Q: The target is a DUF924 domain-containing protein from Alphaproteobacteria, and the binder is an 83-residue minibinder. Which surface does the binder cover at the outset?
Target sequence: MLDHPWLVEPDTALALVILLDQAPRNVWRGSNAAFRLDPLAREAAMSMLEAGFDWALPKDRRAFVYLPFSHSEDLEDQALAVLMCEERLGPDSDNTRHARAHMDVIARFGRFPHRNAVLGRTPRPAEQRYLEEGGYAPGSKRPAKTTQGQS
Starting binder: PSSNRALQTLLAAVAREIGDLMFSEESNEERKERLIRALERLKEEDPENRPFIEYLIEQVRSAKDFNEVLLIFIEVFIAYYER

Computed backbone of the complex, before any changes:
Amino acid sequence: MLDHPWLVEPDTALALVILLDQAPRNVWRGSNAAFRLDPLAREAAMSMLEAGFDWALPKDRRAFVYLPFSHSEDLEDQALAVLMCEERLGPDSDNTRHARAHMDVIARFGRFPHRNAVLGRTPRPAEQRYLEEGGYAPGSKRPAKTTQGQS
Amino acid sequence: PSSNRALQTLLAAVAREIGDLMFSEESNEERKERLIRALERLKEEDPENRPFIEYLIEQVRSAKDFNEVLLIFIEVFIAYYER
Repeated sequence: MLDHPWLVEPDTALALVILLDQAPRNVWRGSNAAFRLDPLAREAAMSMLEAGFDWALPKDRRAFVYLPFSHSEDLEDQALAVLMCEERLGPDSDNTRHARAHMDVIARFGRFPHRNAVLGRTPRPAEQRYLEEGGYAPGSKRPAKTTQGQS
Repeated sequence: PSSNRALQTLLAAVAREIGDLMFSEESNEERKERLIRALERLKEEDPENRPFIEYLIEQVRSAKDFNEVLLIFIEVFIAYYER
């Protein structure tokens, strides 16, 4: 279990979440290393939720607390991300639209098909058709108001 | 308590500075200078970790942009938490 001194205050806890979830996606783009720290990012984010620390942050920073759950291939984590974005950022926000799009992918395939190559996973036929038909992929031209690394 | 407690306290203080810098619109060089100044202050307050803090200052000075600063601290987190 993550027991980290950065988790005792909202600002340092947020910095830890960003360091674990966002920074790896920037520095290791195109590598499985980008996802290595995701479980720790979710533990840090969960600790923030349990402490109510997301409420101490303005909405543009608050959104980062929920991204580790949107980046999870676990449907329960996806549902949590959508619920938090809807309730705490607004049901019509860009963050909520992106969280729902992530959840739809996990509900449909149980994983992010766009990660298959970098994770060495054999694509399923339905996943390959989805990608060939222009399915959701990070870094598309659709703008996001929050920083999103690769899912 | 472990031998890591003083180091973890140091890293928490550094995390607060990094968190502030993540949302700054300042240039890479301005953000590096602010982080170095914070590290210099922490160095004066923490003689036990002085060599490590001096190492961090040198690494931040050499970093070309803020992503390289973030990489430094990702690696610090991994090195100390996985032990």

A: It covers a mostly oily surface built from target helices, with a few charges at the edges. Two binder helices do the work. On helix 1, L11 and A15 meet the target's W6, R16 pairs with its E9, and M22 and F23 reach I18, with F23 also touching L14, R61 and F64. On helix 4, L70, L71, I74 and F77 lie along a greasy strip that includes the target's L19, A23, W28 and L40. Everything here is computed, not measured: the structures are models, and each verdict comes from a model's score of the interface, not from an experiment.

Q: I'm working through variants one at a time, each built on the running best. The first pairs A15->M with M22->F, both on helix 1. Does it make the binder stick better to the target?

A: Yes, the prediction is much better binding, and both edits are carried forward. Before, A15 touches the target's W6 and T12; M15 keeps W6, drops T12 and gains A15 and L19 of the target. M22 meets only I18, whereas F22 also reaches Q22 and F64. Binder F77 gains W6 as well. A likely reason is that larger nonpolar side chains cover more of this oily surface, though the pair doesn't show how much each edit contributes.

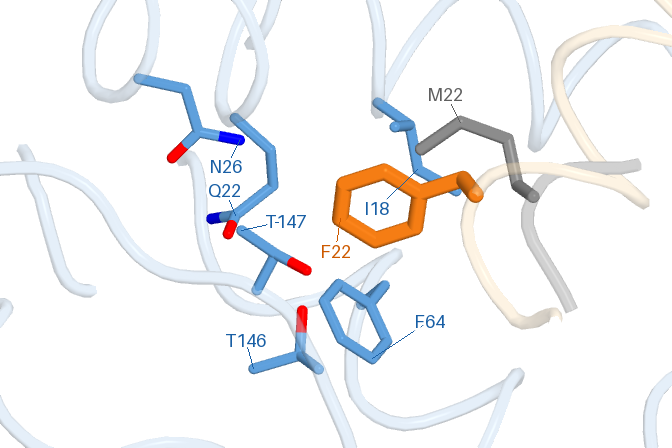
Close-up of M22->F, with the old side chain in gray, the new one in orange and target residues I18, Q22, N26, F64, T146 and T147 in blue. Here and below, any dashes link polar atoms that lie close in one sampled model; the text counts only contacts that most of the models share.

Q: Next is E25->L, in the loop after helix 1. Does it improve complementarity at the interface?

A: No, binding is predicted to be about the same, so E25 stays. Neither the glutamate nor the leucine has a lasting contact with the target. That probably explains why swapping a charge for an oily side chain matters so little here.

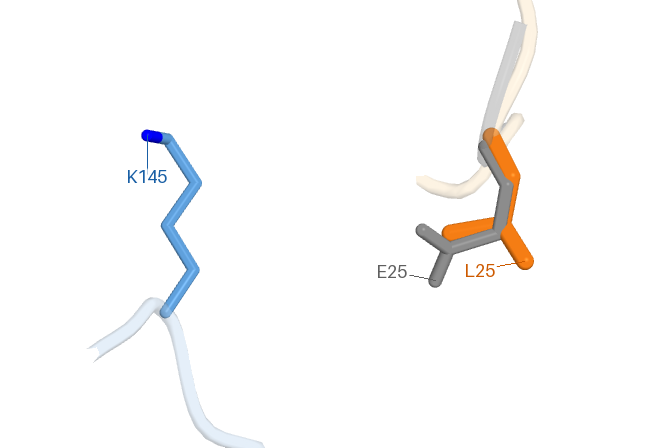
Close-up of E25->L, with target residue K145 drawn.

Q: On helix 4, F73 grazes the target's L19, and I74 sits against L19, A23, P24 and W28. Do F73->L and I74->F together strengthen binding?

A: No, binding is predicted to get much weaker, and neither edit is kept. L73 grazes L19 just as F73 does. F74 holds on to W28 and finds L37, but gives up L19, A23 and P24. The bulkier ring may fit that patch less well than isoleucine, but with two edits made at once, the blame can't be assigned.

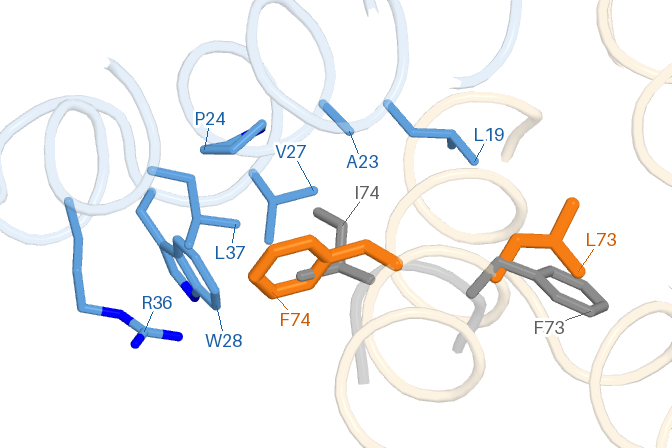
Close-up of I74->F and F73->L, with target residues L19, A23, P24, V27, W28, R36 and L37 drawn.

Q: Gain, loss or no change from F73->K with E75->D? E75 has no lasting target contact.

A: A large loss, by the prediction, so the running best stands. The model doesn't place either new side chain reliably, so its contacts can't be read. A charged lysine is a poor match for the oily L19 nearby, but F73 touches that residue so lightly that this alone hardly accounts for a large drop.

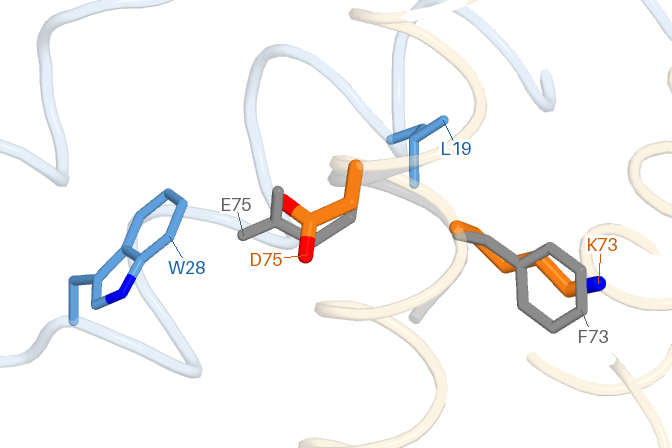
Close-up of F73->K and E75->D, with target residues L19 and W28 drawn.

Q: Y80, near the end of helix 4, rests against the target's P5. Does the Y80->L variant retain less affinity for the target than the running best?

A: No, it is predicted to hold much more, and L80 is carried forward. The leucine itself has no lasting target contact, so the P5 contact is lost, and F77 lets go of W6. The gains are on helix 1: R5 forms a salt bridge with the target's D3 and touches P5, and Q8 reaches H4. Perhaps the smaller side chain leaves room for these contacts, but the model shows only that they appear together.

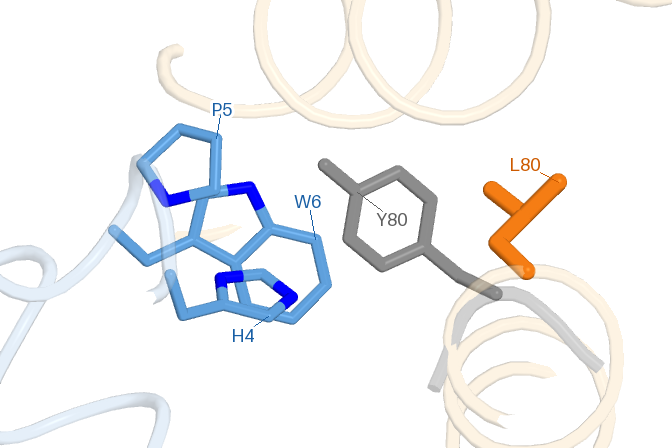
Close-up of Y80->L, with target residues H4, P5 and W6 drawn.

Q: Q8 now touches the target's H4 and P5, and its backbone hydrogen-bonds to W6. F77 reaches H4, L16, L19, L20 and L40. How would Q8->N plus F77->I change the interaction?

A: It would weaken it, according to the prediction, and both edits are dropped. N8 keeps only P5, losing H4 and the backbone hydrogen bond. I77 keeps L16 and picks up W6, but loses the other four. R5 also loses D3 and P5. New contacts from M15, F73 and I78 don't make up for this. Isoleucine is smaller than phenylalanine and probably covers less of the oily strip, though the asparagine may share the blame.

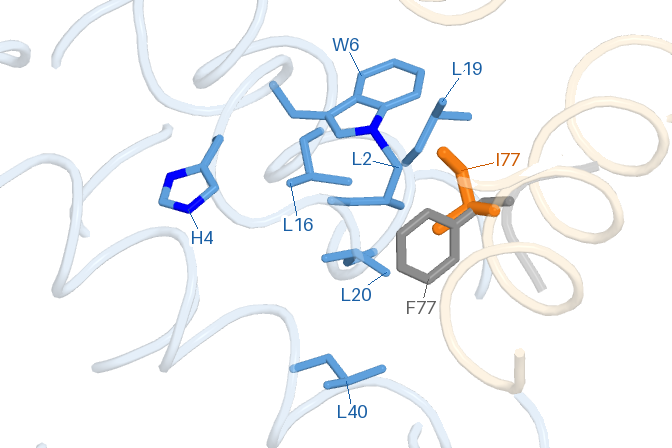
Close-up of F77->I, with target residues L2, H4, W6, L16, L19, L20 and L40 drawn.

Q: Does Q8->K with D20->L make the binder stick better? D20, on helix 1, forms a salt bridge with the target's R61.

A: No, the prediction is worse binding, so both original residues stay. K8 retains every contact Q8 had, including the backbone hydrogen bond. L20 merely brushes R61, and the salt bridge is gone. Losing a negative charge opposite an arginine is the likelier cause, but a contribution from K8 can't be excluded.

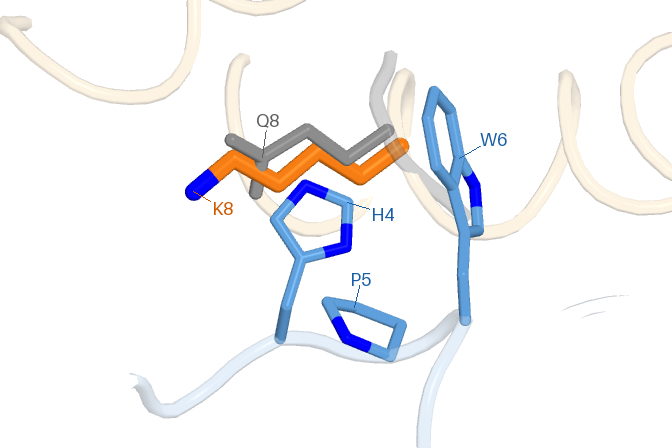
Close-up of Q8->K, with target residues H4, P5 and W6 drawn.

Q: Does pairing F77->I with I78->L improve complementarity? I78 has no lasting target contact in the running best.

A: No, binding is predicted to worsen greatly, and neither edit is adopted. I77 keeps L16 and L19 but loses H4, L20 and L40. L78 gains L37, while L80 and Y81 pick up W6 and H4. Elsewhere, R5 loses P5, Q8 loses H4 and I74 loses W28. The smaller side chain at 77 again plausibly leaves oily surface uncovered, although L78 changed with it.

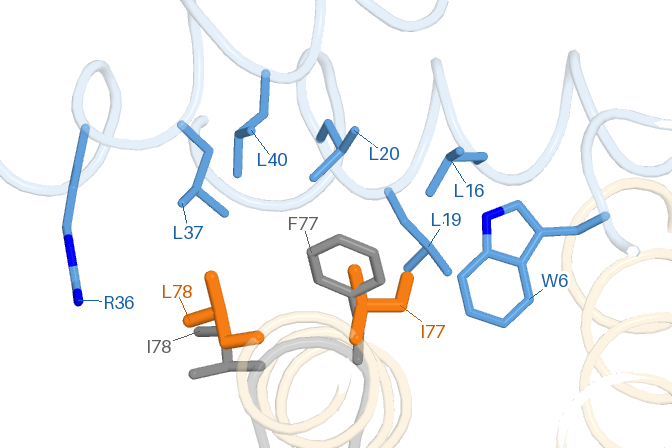
Close-up of F77->I and I78->L, with target residues W6, L16, L19, L20, R36, L37 and L40 drawn.

Q: A12 sits on helix 1, just grazing the target's W6 and T12. Does A12->G strengthen binding?

A: No, binding is predicted to stay about the same, so A12 remains. G12 makes the same light contacts. Only a methyl group is removed, and it was probably adding little at the interface.

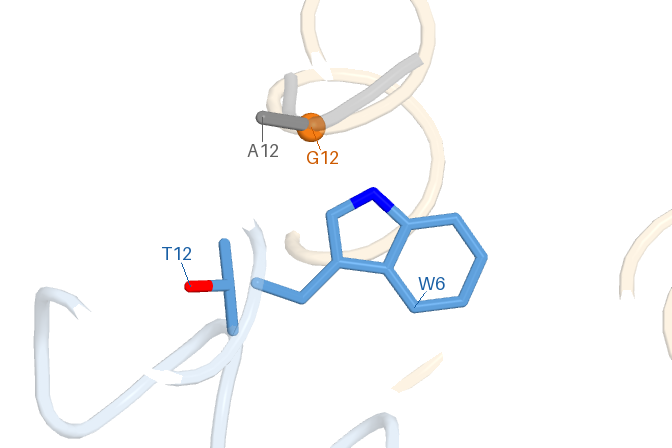
Close-up of A12->G, with target residues W6 and T12 drawn.

Q: Gain, loss or no change from R16->K together with F77->I? R16 forms a salt bridge with the target's E9 and touches D11 and T12.

A: A large predicted loss, and the running best is unchanged. K16 keeps only D11. I77 holds L16 and L19 and adds W6, but misses H4, L20 and L40. R5, Q8 and I74 each lose a contact too, despite new ones from N67 and I78. Either the weaker charge pairing or the smaller side chain at 77 could be responsible; this pair doesn't say which.

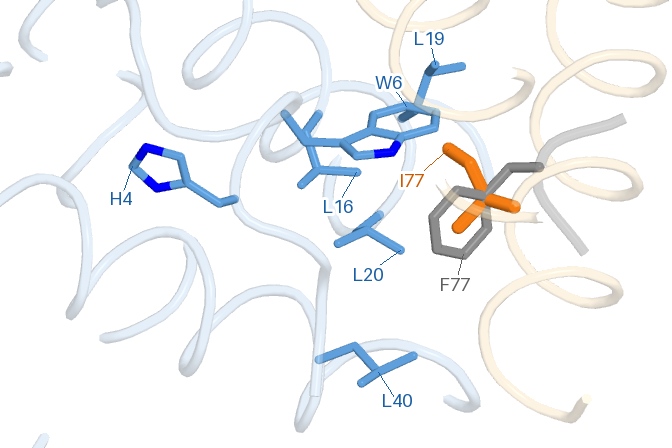
Close-up of F77->I, with target residues H4, W6, L16, L19, L20 and L40 drawn.

Q: Does the variant with A12->G and R16->K retain less affinity than the running best?

A: No, it is predicted to retain about the same, and neither edit is carried forward. G12 grazes W6 and T12 as before. K16 still touches D11 and T12 but no longer bridges to E9. Since lysine is also positive, it may still suit this acidic corner. That makes F77->I the stronger suspect in the previous variant.

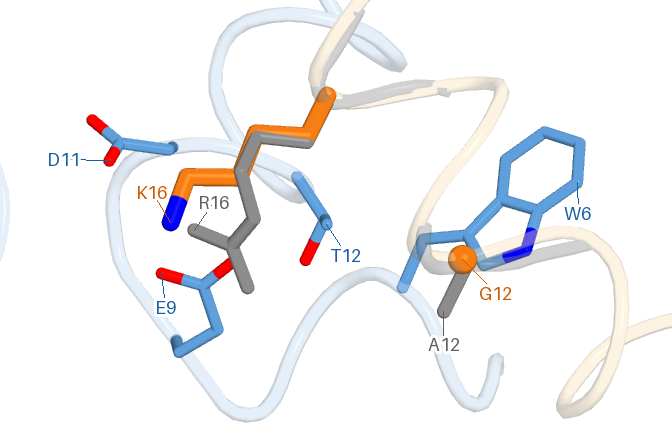
Close-up of R16->K and A12->G, with target residues W6, E9, D11 and T12 drawn.

Q: How would Q8->N, this time alone, change the interaction?

A: It would weaken it, the prediction says, so Q8 stays. Yet N8 still touches H4 and P5, adds W6, and keeps the backbone hydrogen bond. The contacts don't explain the drop. Asparagine is shorter than glutamine, which may matter in ways the contacts miss. The result also means that F77->I need not carry all the blame for the earlier variant that joined these two edits.

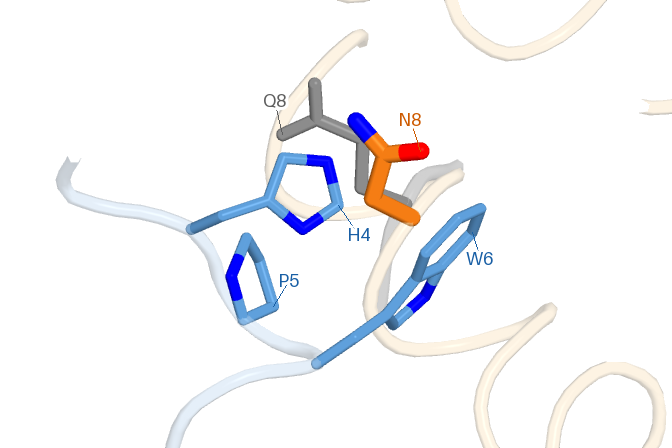
Close-up of Q8->N, with target residues H4, P5 and W6 drawn.

Q: I18 is on helix 1, without a lasting target contact. Does I18->V make the binder stick better?

A: No, binding is predicted to stay roughly where it was, and I18 is retained. V18 has no lasting target contact either, though F73 now settles against L19. Exchanging one oily side chain for a slightly smaller one away from the target probably changes little.

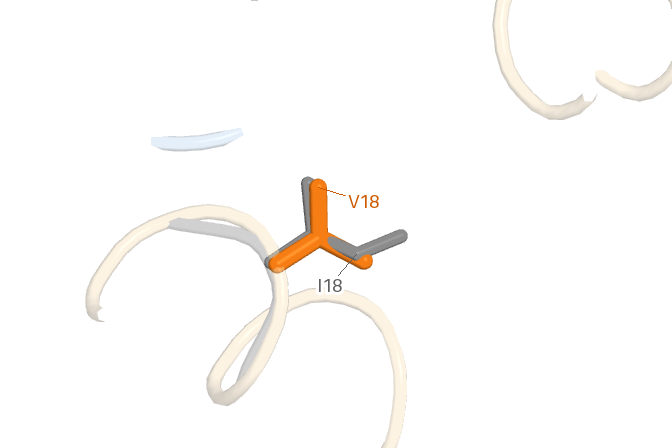
Close-up of I18->V, with no target residue close enough to be drawn.

Q: Does F73->H, on its own, improve complementarity with the target?

A: No, binding is predicted to worsen greatly, so F73 stays. H73 grazes L19 just as phenylalanine does, and F77 even gains W6. But R5 loses D3 and P5, and Q8 loses H4. Histidine is more polar, which may suit this position poorly, but the direct contact is too slight to explain the size of the loss.

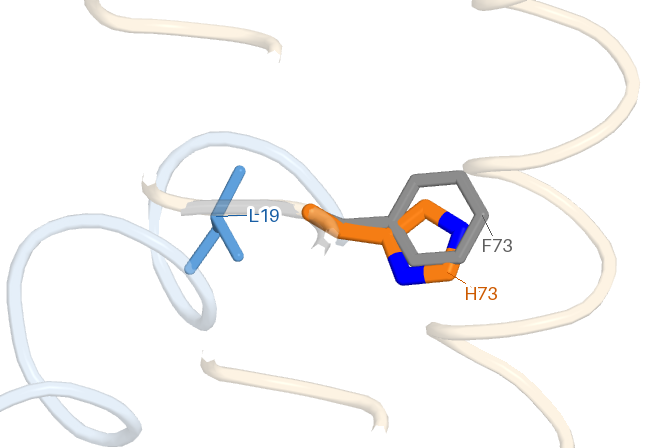
Close-up of F73->H, with target residue L19 drawn.

Q: L11 lightly touches the target's W6, and F22 meets I18, Q22 and F64. Does L11->D with F22->I strengthen binding?

A: No, it is predicted to become much weaker, and both edits are rejected. The binder's D11 has no lasting target contact, and I22 keeps only I18. R5 and Q8 also lose their contacts with D3, P5 and H4. A charge near W6 and a smaller side chain at 22 both look unfavorable on an oily surface, but their shares can't be separated.

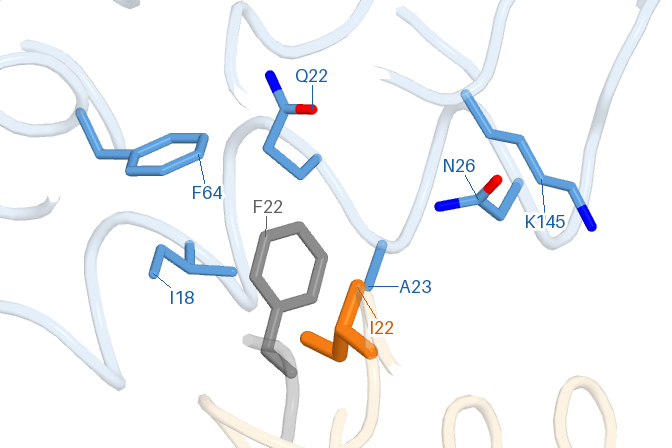
Close-up of F22->I, with target residues I18, Q22, A23, N26, F64 and K145 drawn.

Q: Gain, loss or no change from D20->K plus F73->Q?

A: A large loss is predicted, so neither is kept. K20 gives up the salt bridge with R61 and has no lasting target contact, while Q73 actually touches L19 more firmly than F73 did. R5 and Q8 lose D3, P5 and H4. Putting a positive charge where a negative one faced an arginine is a plausible problem, but the change at 73 may count as well.

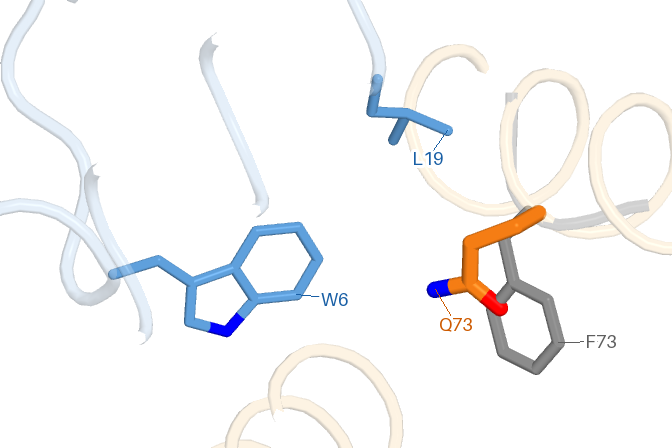
Close-up of F73->Q, with target residues W6 and L19 drawn.

Q: Does the variant with F22->I and I74->Q retain less affinity than the running best?

A: Yes, it is predicted to retain far less, and the running best holds. I22 loses Q22 and F64, though it reaches the target's A15. Q74's side chain hydrogen-bonds to the backbone of L19 and touches L37, but the contacts with A23, P24 and W28 are gone. D20 also swaps its bridge to R61 for an unfavorable position near the target's D11. Less oily contact at both edited positions is a reasonable explanation, without a way to rank them.

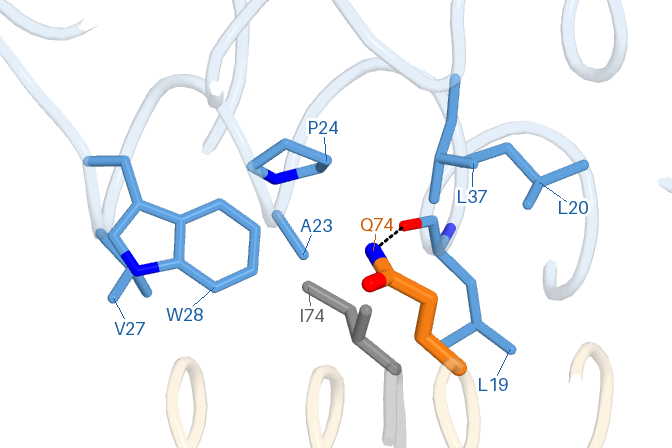
Close-up of I74->Q, with target residues L19, L20, A23, P24, V27, W28 and L37 drawn.

Q: How would R16->K alone change the interaction?

A: It likely wouldn't change it, by the prediction, so R16 remains. K16 loses the bridge to E9 and the contact with T12, but forms a salt bridge with the target's D11 instead. One positive side chain seems able to replace another here.

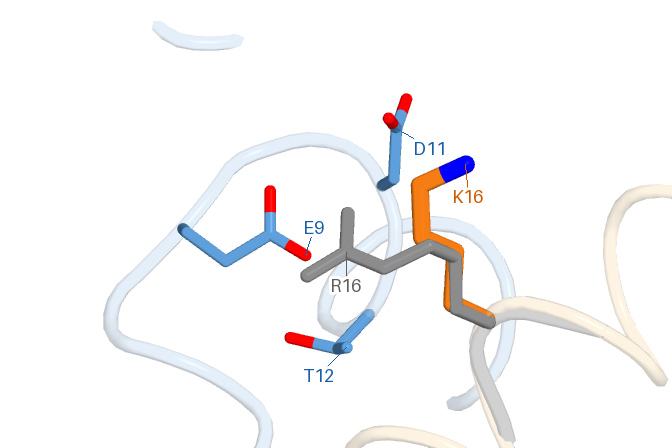
Close-up of R16->K, with target residues E9, D11 and T12 drawn.

Q: And does R16->L make the binder stick better?

A: No, the prediction is worse binding, so the arginine stays. L16 still touches D11 and T12, but it can't form the salt bridge with E9. Set beside the lysine result, this suggests that the positive charge matters more than the side chain's exact shape.

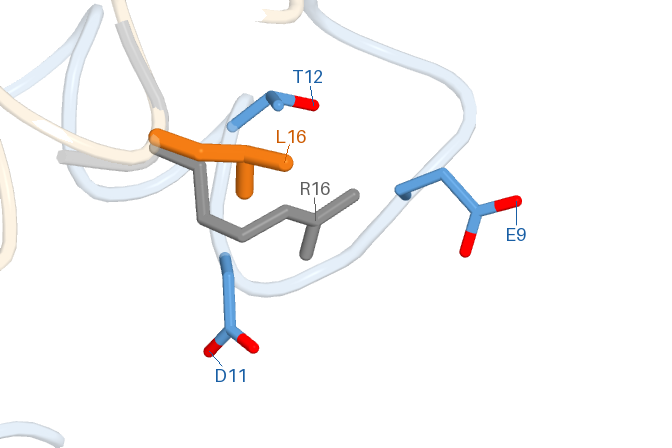
Close-up of R16->L, with target residues E9, D11 and T12 drawn.

Q: Which design is the overall best, then?

A: The one carrying A15->M, M22->F and Y80->L. It is predicted to bind far better than the start, with a confidently modelled interface, but whether it really binds is unknown.
Final binder: PSSNRALQTLLAAVMREIGDLFFSEESNEERKERLIRALERLKEEDPENRPFIEYLIEQVRSAKDFNEVLLIFIEVFIALYER

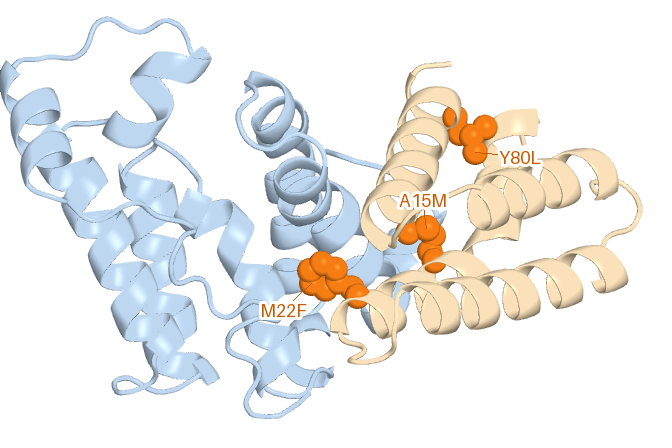
The whole final complex, with the target in pale blue, the binder in pale orange and the side chains that differ from the start as orange spheres.

Q: What does this target want from a binder?

A: The predictions favor two helices that cover its oily surface, with charges placed to match its edges. On helix 1, they favor methionine at 15 and phenylalanine at 22, although those arrived together, and every later loss of F22 came with another edit. Glutamine is preferred at 8, since asparagine alone is worse. Position 16 wants a positive charge near E9 and D11: lysine does about as well as arginine, leucine does worse. Position 20 seems to want a negative charge facing R61, though both replacements there were paired with other edits.

On helix 4, keep phenylalanine at 77, where isoleucine accompanies a loss every time, and isoleucine at 74, where phenylalanine and glutamine do; none of these was tested alone. Keep phenylalanine at 73 too: histidine alone is much worse, for reasons the contacts leave open. Leucine is favored over tyrosine at 80, even without touching the target. F23, L70 and L71 also line the interface but remain untested.

Avoid trimming large oily side chains, placing polar or charged ones against the oily strip, and removing charges that have a partner. Positions 12, 18 and 25 tolerate the small changes tried, so they offer little to gain from similar ones.